The target is the flagellar protein FliT from a Planctomycetota bacterium.

Target sequence: MIAETYSPAFWQRLTRLRSISRLVLAALEEDDVDRVKALSEEAEERMGEIRPIIESRLQDPDRTEDDEQLADMVGDLKLMNDRILDVLSVKTEETRRAIGEAKEARLRLMRFKATRGGQDARVIDRRG

Starting binder: MKTLEEAERELEAAARAFEDAIRNGGSSREVQVAQLAYLIRLIRFRLMESYEVLDEFLRRYRDA

Predicted structure:
Amino acid sequence: MIAETYSPAFWQRLTRLRSISRLVLAALEEDDVDRVKALSEEAEERMGEIRPIIESRLQDPDRTEDDEQLADMVGDLKLMNDRILDVLSVKTEETRRAIGEAKEARLRLMRFKATRGGQDARVIDRRG
Amino acid sequence: MKTLEEAERELEAAARAFEDAIRNGGSSREVQVAQLAYLIRLIRFRLMESYEVLDEFLRRYRDA
């Protein structure tokens, strides 16, 4: 009978998080935002389940071999999460540009309509 | 390098912009893009917030 630092269920959640990370990257490459959202919500749930366990271990000064294994897996997860965040940052910039373009298109249409409508003698109400 | 606080501020700004696009009669495209901009920033912020404990673990494990 051996006492483990982390339960099998804890390791299963970490393994699932790595799988989710790969799936998020694939969904981002396909521009499947709905799938990215659903997968990120599952990742959040899995992280919520492991967070209190990790926080408890941070209070324990005694390191174990399982803590070294956890550090390795967390390192992998961080690298994958950093990659996901990089892709999301690129998409963030793309949406910033796209909304600017959509606003400019609307404003050009409004100016076009005002110019053509303003030459109608019955529409004189701009004073400012 | 973007901090969690910076990501939160950007998310809040995108939420307001999406709300404004709806209220102020933005074009259909403006509303759609504003919603996408909000969703992307929401996902980013939630992932950053959710994974923060892993960063703390690595820092304290390596520093101890």
């Amino acid at each position: 009978m051996i006492a483990e630092t982390y339960s099998p269920a804890f390791w299963q959640r970490l393994t699932r998080l790595r799988s989710i990370s790969r799936l998020v990257l694939a969904a981002l490459e396909e521009d499947d935002v709905d799938r990215v959202k659903a997968l990120s919500e599952e990742a959040e749930e899995r992280m919520g389940e492991i967070r209190p366990i990790i926080e408890s271990r941070l209070q324990d000064p005694d390191r174990t071999e399982d803590d070294e294994q956890l550090a390795d897996m967390v390192g992998d997860l961080k690298l994958m999460n950093d990659r996901i965040l990089d892709v999301l940052s690129v998409k963030t910039e793309e949406t910033r540009r796209a909304i600017g373009e959509a606003k400019e298109a609307r404003l050009r249409l409004m100016r076009f309509k005002a110019t053509r409508g303003g030459q109608d003698a019955r529409v004189i109400d701009r004073r400012g | 390098m973007k901090t969690l606080e910076e990501a939160e501020r950007e998310l809040e700004a995108a939420a307001r912009a999406f709300e404004d696009a709806i209220r102020n009669g933005g074009s259909s495209r403006e509303v759609q893009v504003a919603q996408l901009a909000y969703l992307i920033r929401l996902i980013r912020f939630r992932l950053m917030e959710s994974y923060e404990v892993l960063d703390e673990f690595l820092r304290r494990y390596r520093d101890a």

However plausible they look, the structures and binding effects described here are predictions, not measurements.

## Variant 1

The binder takes the swaps Gly26→Arg + Leu47→Val + Asp55→Asn. Its loop residue Gly26 grazes target Arg106, while on its second helix Leu47 meets target Ser40 and Asp55 forms a salt bridge with target Lys78.

Computed binding goes down, so the starting binder remains the working design. Val47 shifts to target Asn81, Ile84 and Leu85, Asn55 loses the bridge, and Arg26 lies against the similarly positive Arg106. Any of these could contribute.

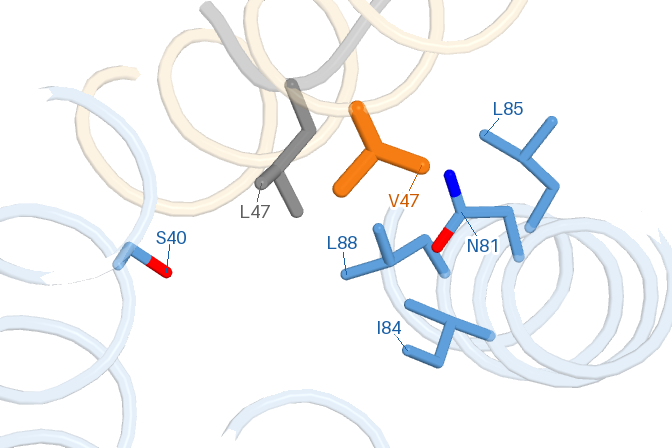
Leu47→Val near target Ser40, Ile84 and Leu85, with the old side chain gray, the new one orange and target residues blue. Each close-up shows one of several predicted models, with close polar atoms joined by dashes; the text goes by what most predictions agree on, which may be fewer bonds.

## Variant 2

Ile43→Tyr + Arg44→Asn changes two neighbors that touch target Leu88. Ile43 also reaches target Val36 and Lys37.

The pair is predicted to impair binding severely. Tyr43 and Asn44 hydrogen-bond to target Ser21 and Asn81 respectively, but the binder shifts and its Glu30 loses contacts. The bulky tyrosine may not fit the original arrangement.

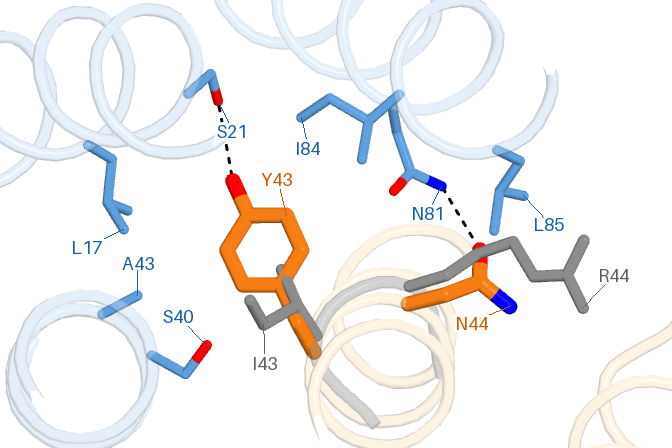
Ile43→Tyr + Arg44→Asn near target Ser21 and Asn81, with the old binder overlaid on the new pose.

## Variant 3

Next comes Glu30→Thr + Tyr51→Glu. Glu30 forms a salt bridge with target Arg106, and Tyr51 rests against target Met47 and Asn81.

Computed binding goes down. Thr30 holds no lasting contact, and Glu51 sits near target Asp82. Trading aromatic packing for repulsion between acids is a likely cost.

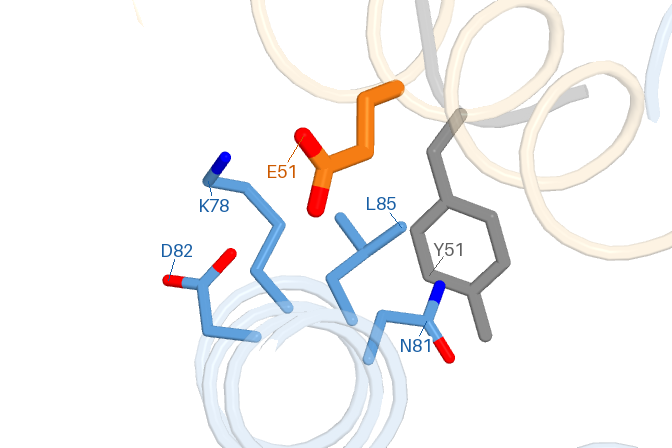
Tyr51→Glu near target Asn81 and Asp82, with the old binder overlaid on the new pose.

## Variant 4

Arg46→Leu + Leu54→Glu + Tyr61→Leu alters the second helix's later turns. Arg46 pairs with target Glu44, Leu54 nestles among target Met47, Val74 and Leu77, and Tyr61 covers target Arg63, Asp67, Glu68 and Ala71.

Computed binding goes down sharply. The binder cannot be placed reliably, so its new contacts are unknown. Putting a charge into Leu54's hydrophobic surroundings is one plausible cause.

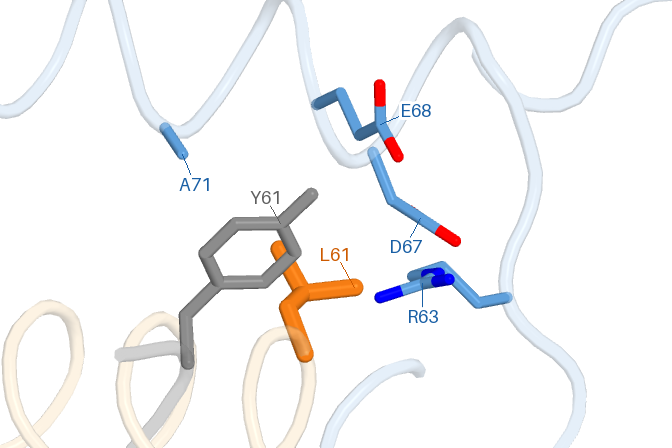
Tyr61→Leu with target Arg63, Asp67, Glu68 and Ala71.

## Variant 5

Glu30→Asp + Ile43→Met + Tyr51→Asp replaces residues that touch target Arg106, Leu88 and Met47, respectively.

These swaps are predicted to impair binding. The shorter Asp30 loses its partner, while Met43 keeps Leu88 and adds target Val24. Asp51 bridges to target Lys78 but also approaches target Asp82, so repulsion and the missing ring may outweigh the new bridge.

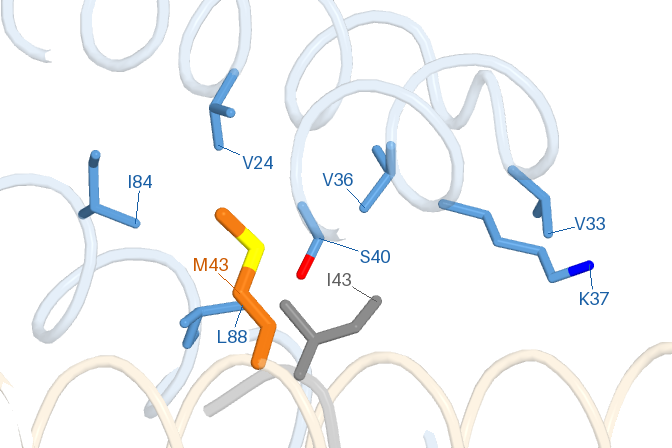
Ile43→Met among target Val24, Val36 and Leu88.

## Variant 6

In Ile43→Lys + Leu54→Tyr + Asp55→Glu, the first two positions occupy hydrophobic patches around target Leu88 and Val74, and the third pairs with target Lys78.

Computed binding goes down, although Tyr54 keeps leucine's partners and Glu55 keeps the bridge. Lys43 lies against target Val24 and Leu88, probably a poor home for a charge.

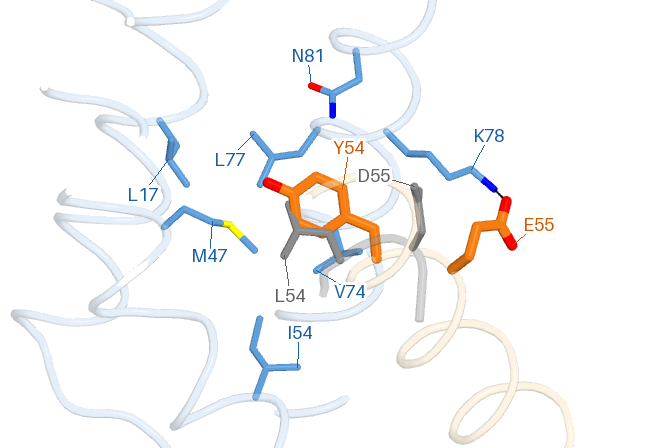
Leu54→Tyr + Asp55→Glu beside target Met47, Val74, Leu77 and Lys78.

## Variant 7

The swaps are Leu36→Met + Val53→Ala. Leu36 touches target Val33 and Thr95, and Val53 leans on target Arg51 and Ile54.

Computed binding goes down a long way. Met36 retains both partners, but Ala53 hardly reaches Arg51, and binder Ser50 loses its backbone hydrogen bond to that arginine. Lost bulk at position 53 seems the likelier cause.

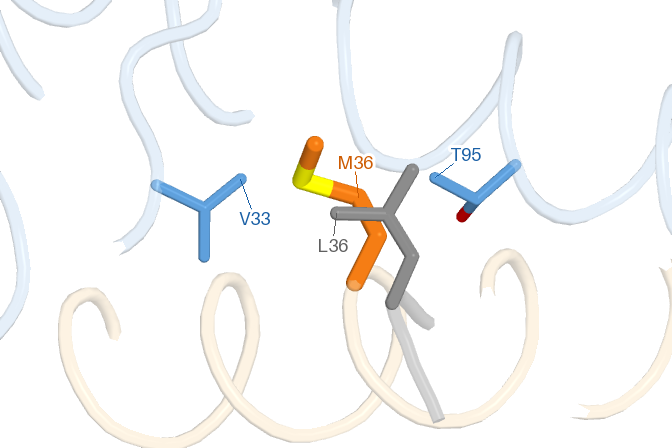
Leu36→Met beside target Val33 and Thr95.

## Variant 8

Glu30→Asp + Arg44→Ile + Tyr61→Thr involves the salt bridge to target Arg106, a contact with target Leu88 and the ring beside target Arg63.

Computed binding stays about level, and the swaps are not kept. Asp30 gives up the bridge, Ile44 meets target Leu85 and Leu88, and Thr61 makes a backbone hydrogen bond to Arg63. Gains and losses may cancel.

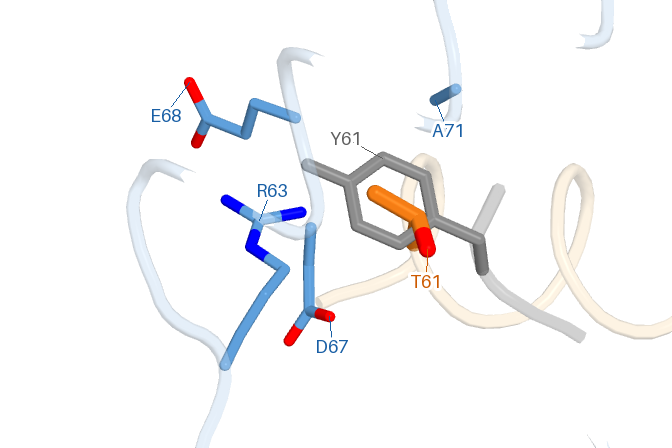
Tyr61→Thr near target Arg63 and Ala71.

## Variant 9

Glu30→Gln + Leu47→Met changes the partners of target Arg106 and Ser40.

The combination is predicted to impair binding. Neutral Gln30 cannot form a salt bridge and only brushes target Ala102, while Met47 moves to target Ile84. Either change could be responsible.

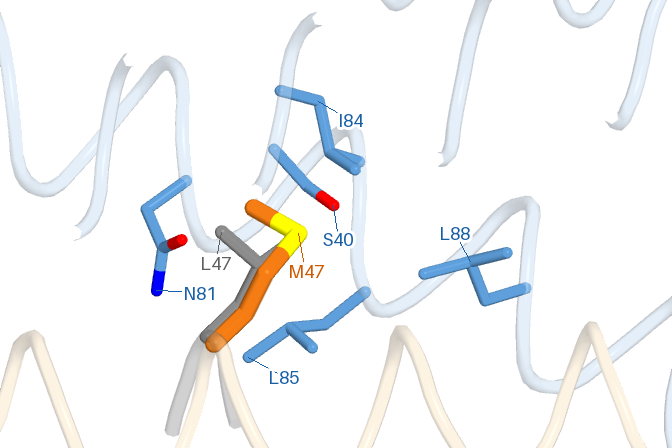
Leu47→Met near target Ser40 and Ile84.

## Variant 10

Here the swaps are Arg41→Leu + Tyr61→Phe. Arg41 hydrogen-bonds to target Thr95 and the backbone of target Thr92, and Tyr61 contacts target Arg63, Asp67, Glu68 and Ala71.

Computed binding goes up, and this becomes the working design. Leu41 only skims Thr92, and Phe61 keeps Arg63 and Asp67. These reduced contacts do not explain the gain, though repacking elsewhere, such as binder Arg44 reaching target Leu85, may help.

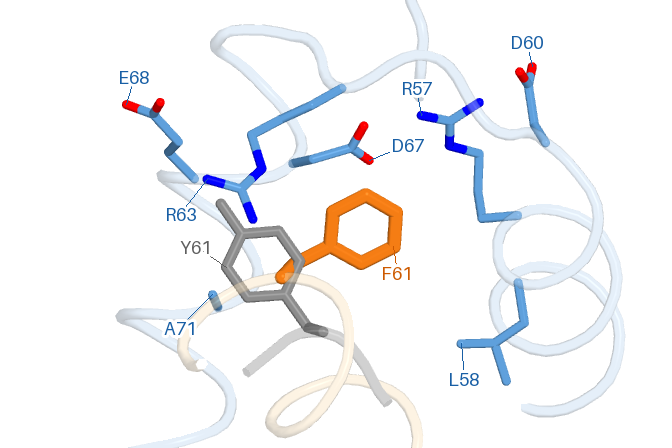
Tyr61→Phe near target Arg63 and Asp67.

## Variant 11

Glu30→Arg + Glu49→Tyr + Leu54→Val follows. Glu30 pairs with target Arg106, Glu49 lies near target Glu44, and Leu54 touches target Met47 and Val74.

Together they are predicted to impair binding. The binder moves, Arg30 faces Arg106, Tyr49 grazes target Arg51, and Val54 loses Met47. Turning attraction into repulsion at position 30 probably contributes.

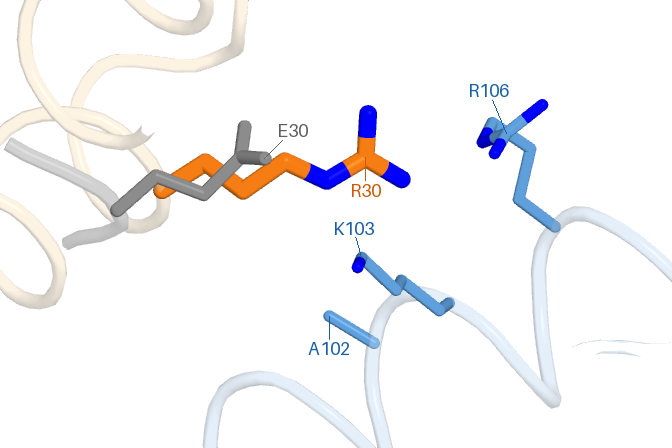
Glu30→Arg near target Ala102, Lys103 and Arg106.

## Variant 12

This variant carries Gly26→Arg + Val33→Leu + Ile40→Leu. Gly26 brushes target Arg106, binder Val33 meets target Thr95, Ala98 and Ile99, and Ile40 touches target Leu88 and Lys91.

The swaps are predicted to improve binding and join the working design. Arg26 lies along Arg106 despite their like charges, Leu33 keeps valine's partners, and Leu40 retains only Lys91. On the binder's first helix, Glu10 gains a salt bridge to target Arg96. Added contact in this region may help, but no single swap can be credited.

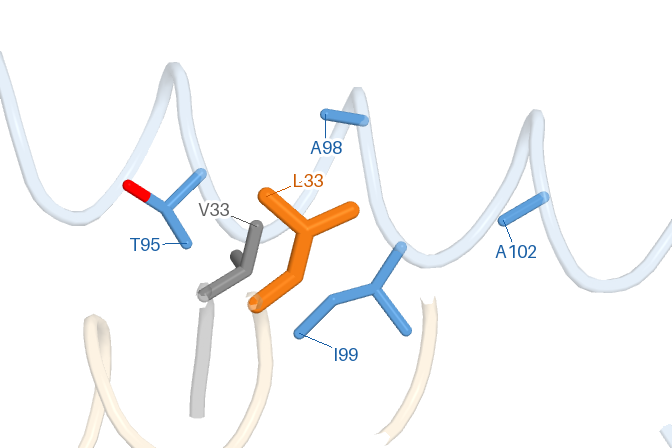
Val33→Leu against target Thr95, Ala98 and Ile99.

## Variant 13

Arg26→Gln + Ala37→Thr + Glu56→Val replaces residues resting on target Arg106, Thr95 and Leu58, respectively.

Computed binding hardly moves, and the working design stands. All three new side chains make only glancing contact, suggesting that the old contacts are individually dispensable.

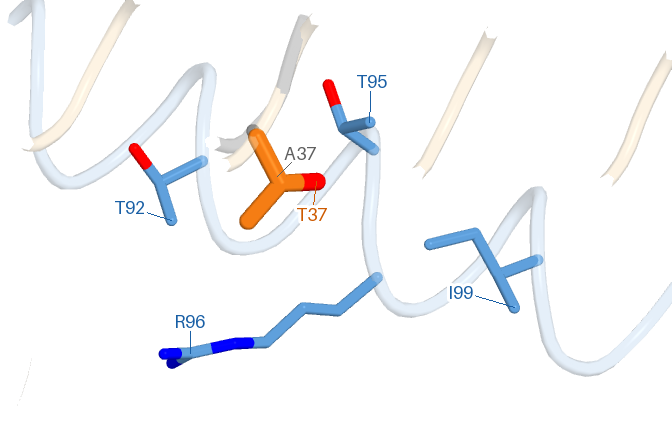
Ala37→Thr near target Thr92, Thr95, Arg96 and Ile99.

## Variant 14

In Leu40→Gln + Tyr51→Trp, the outgoing leucine touches target Lys91, and the tyrosine touches target Met47 and Asn81.

Computed binding goes down. Gln40 hydrogen-bonds to target Thr95, but binder Leu33 and Ala37 lose that threonine. Trp51 moves to target Val74, Leu77 and Lys78. The new contacts apparently fail to repay those displaced.

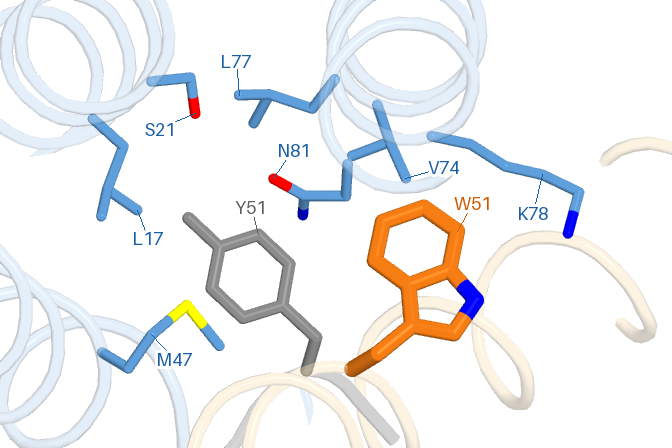
Tyr51→Trp among target Met47, Val74, Leu77 and Lys78.

## Variant 15

The next set is Glu30→Pro + Arg44→Lys + Glu49→Ser. Glu30 bridges to target Arg106, Arg44 touches target Leu85 and Leu88 and hydrogen-bonds to target Ser89, and Glu49 has no consistent partner.

Computed binding goes down steeply. Lys44 keeps Leu85 and Ser89, and Ser49 remains free, but Pro30 loses the bridge and binder Arg26 also leaves Arg106. Proline lacks a backbone amide hydrogen and may additionally disturb the helix.

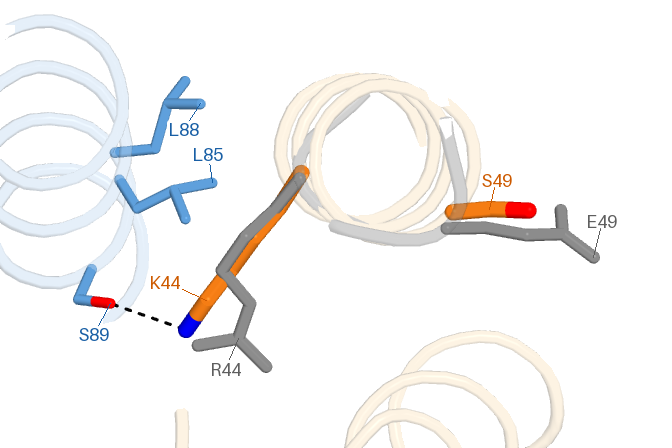
Arg44→Lys + Glu49→Ser with target Leu85, Leu88 and Ser89.

## Variant 16

Arg26→Ile + Leu41→Phe + Asp55→Glu changes the partners of target Arg106, Thr92 and Lys78, respectively.

This set is predicted to impair binding. Ile26 still touches Arg106. Phe41 reaches target Arg96, which loses its salt bridge to binder Glu10, and Glu55 trades its own bridge for proximity to target Asp82. The broken charge pairs are a likely cost.

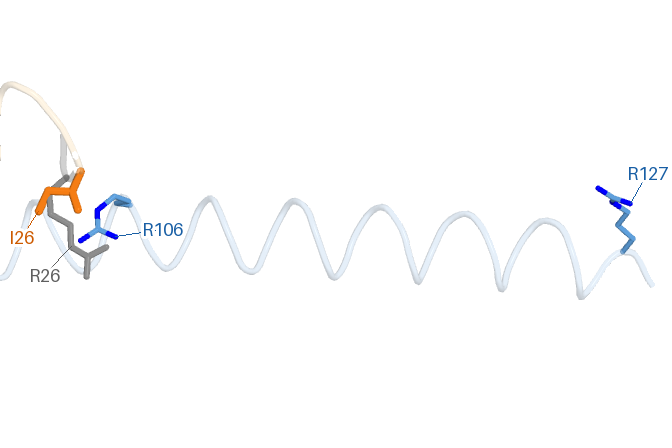
Arg26→Ile with target Arg106 and Arg127.

## Variant 17

Leu40→Met + Leu54→Pro replaces one leucine touching target Lys91 and another touching target Met47, Val74 and Leu77.

Computed binding is essentially unchanged, and neither swap is kept. Met40 adds target Leu88 and Thr92, perhaps compensating for Pro54, which retains only Met47. Proline usually strains a helix, so this tolerance deserves caution.

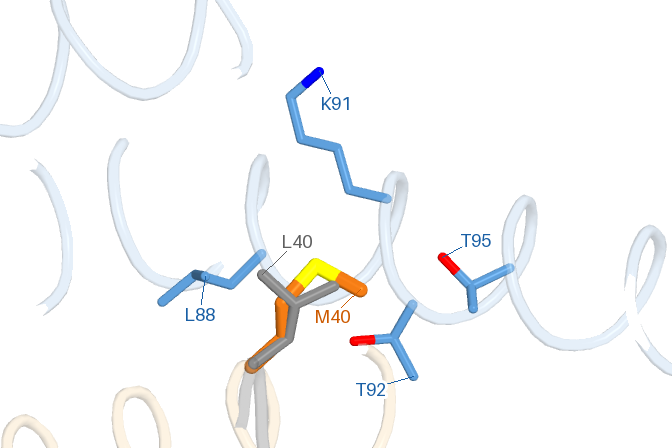
Leu40→Met beside target Leu88, Lys91 and Thr92.

## Variant 18

The swaps are Glu10→Ala + Arg44→Ser. Glu10 pairs with target Arg96 while lying near target Glu93, and Arg44 contacts target Leu85, Leu88 and Ser89.

Computed binding holds steady, leaving the working design in place. Ala10 disengages and Ser44 only brushes the leucines. Neither original residue appears essential, and repulsion from Glu93 may offset Glu10's bridge.

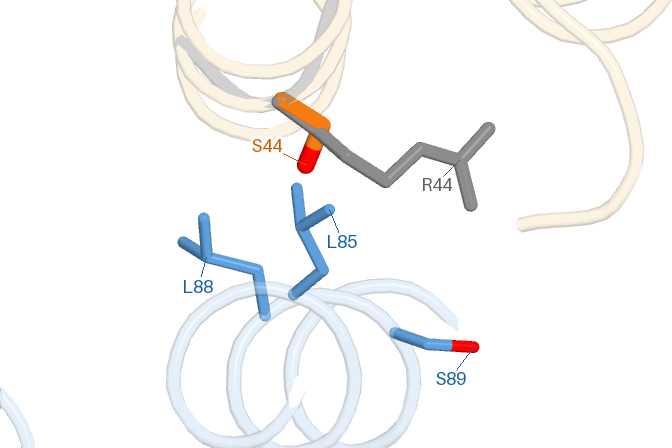
Arg44→Ser near target Leu85, Leu88 and Ser89.

## What the target wants

The best design is variant 12, which differs from the start by Gly26→Arg + Val33→Leu + Ile40→Leu + Arg41→Leu + Tyr61→Phe. It is predicted to bind better, with a confidently modelled interface.

Final binder: MKTLEEAERELEAAARAFEDAIRNGRSSREVQLAQLAYLLLLIRFRLMESYEVLDEFLRRFRDA

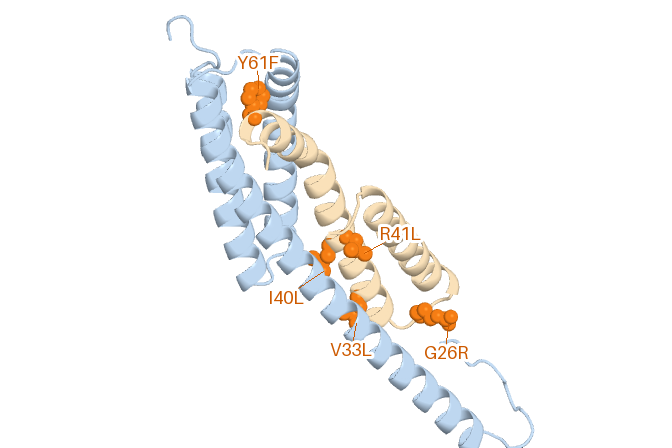
The final complex, with the target pale blue, the binder pale orange and side chains changed from the start as orange spheres.

The predictions favor a long helix presenting a largely hydrophobic face to FliT, though grouped swaps make each position's role an inference. At one end, binder leucines 33, 36, 40 and 41 line the target from Lys91 to Ile99. In the middle, the preference is for branched, nonpolar Ile43 against target Val36 and Leu88, Leu47 by target Ser40, and Tyr51's ring by target Met47 and Asn81. Further along, Val53 supplies bulk against target Arg51 and Ile54, binder Leu54, Phe57 and Leu58 surround target Val74, and Phe61 lies against target Arg63.

Flanking acids are also favored: Asp55 opposite target Lys78, and Glu30 opposite target Arg106, although one variant loses the latter bridge without net cost. Binder positions 10, 37 and 56 look more forgiving.

The predictions argue against charge in the hydrophobic patches at binder positions 43 and 54, a bulky ring at 43, an acid or tryptophan at 51, a smaller side chain at 53, and arginine or proline at 30.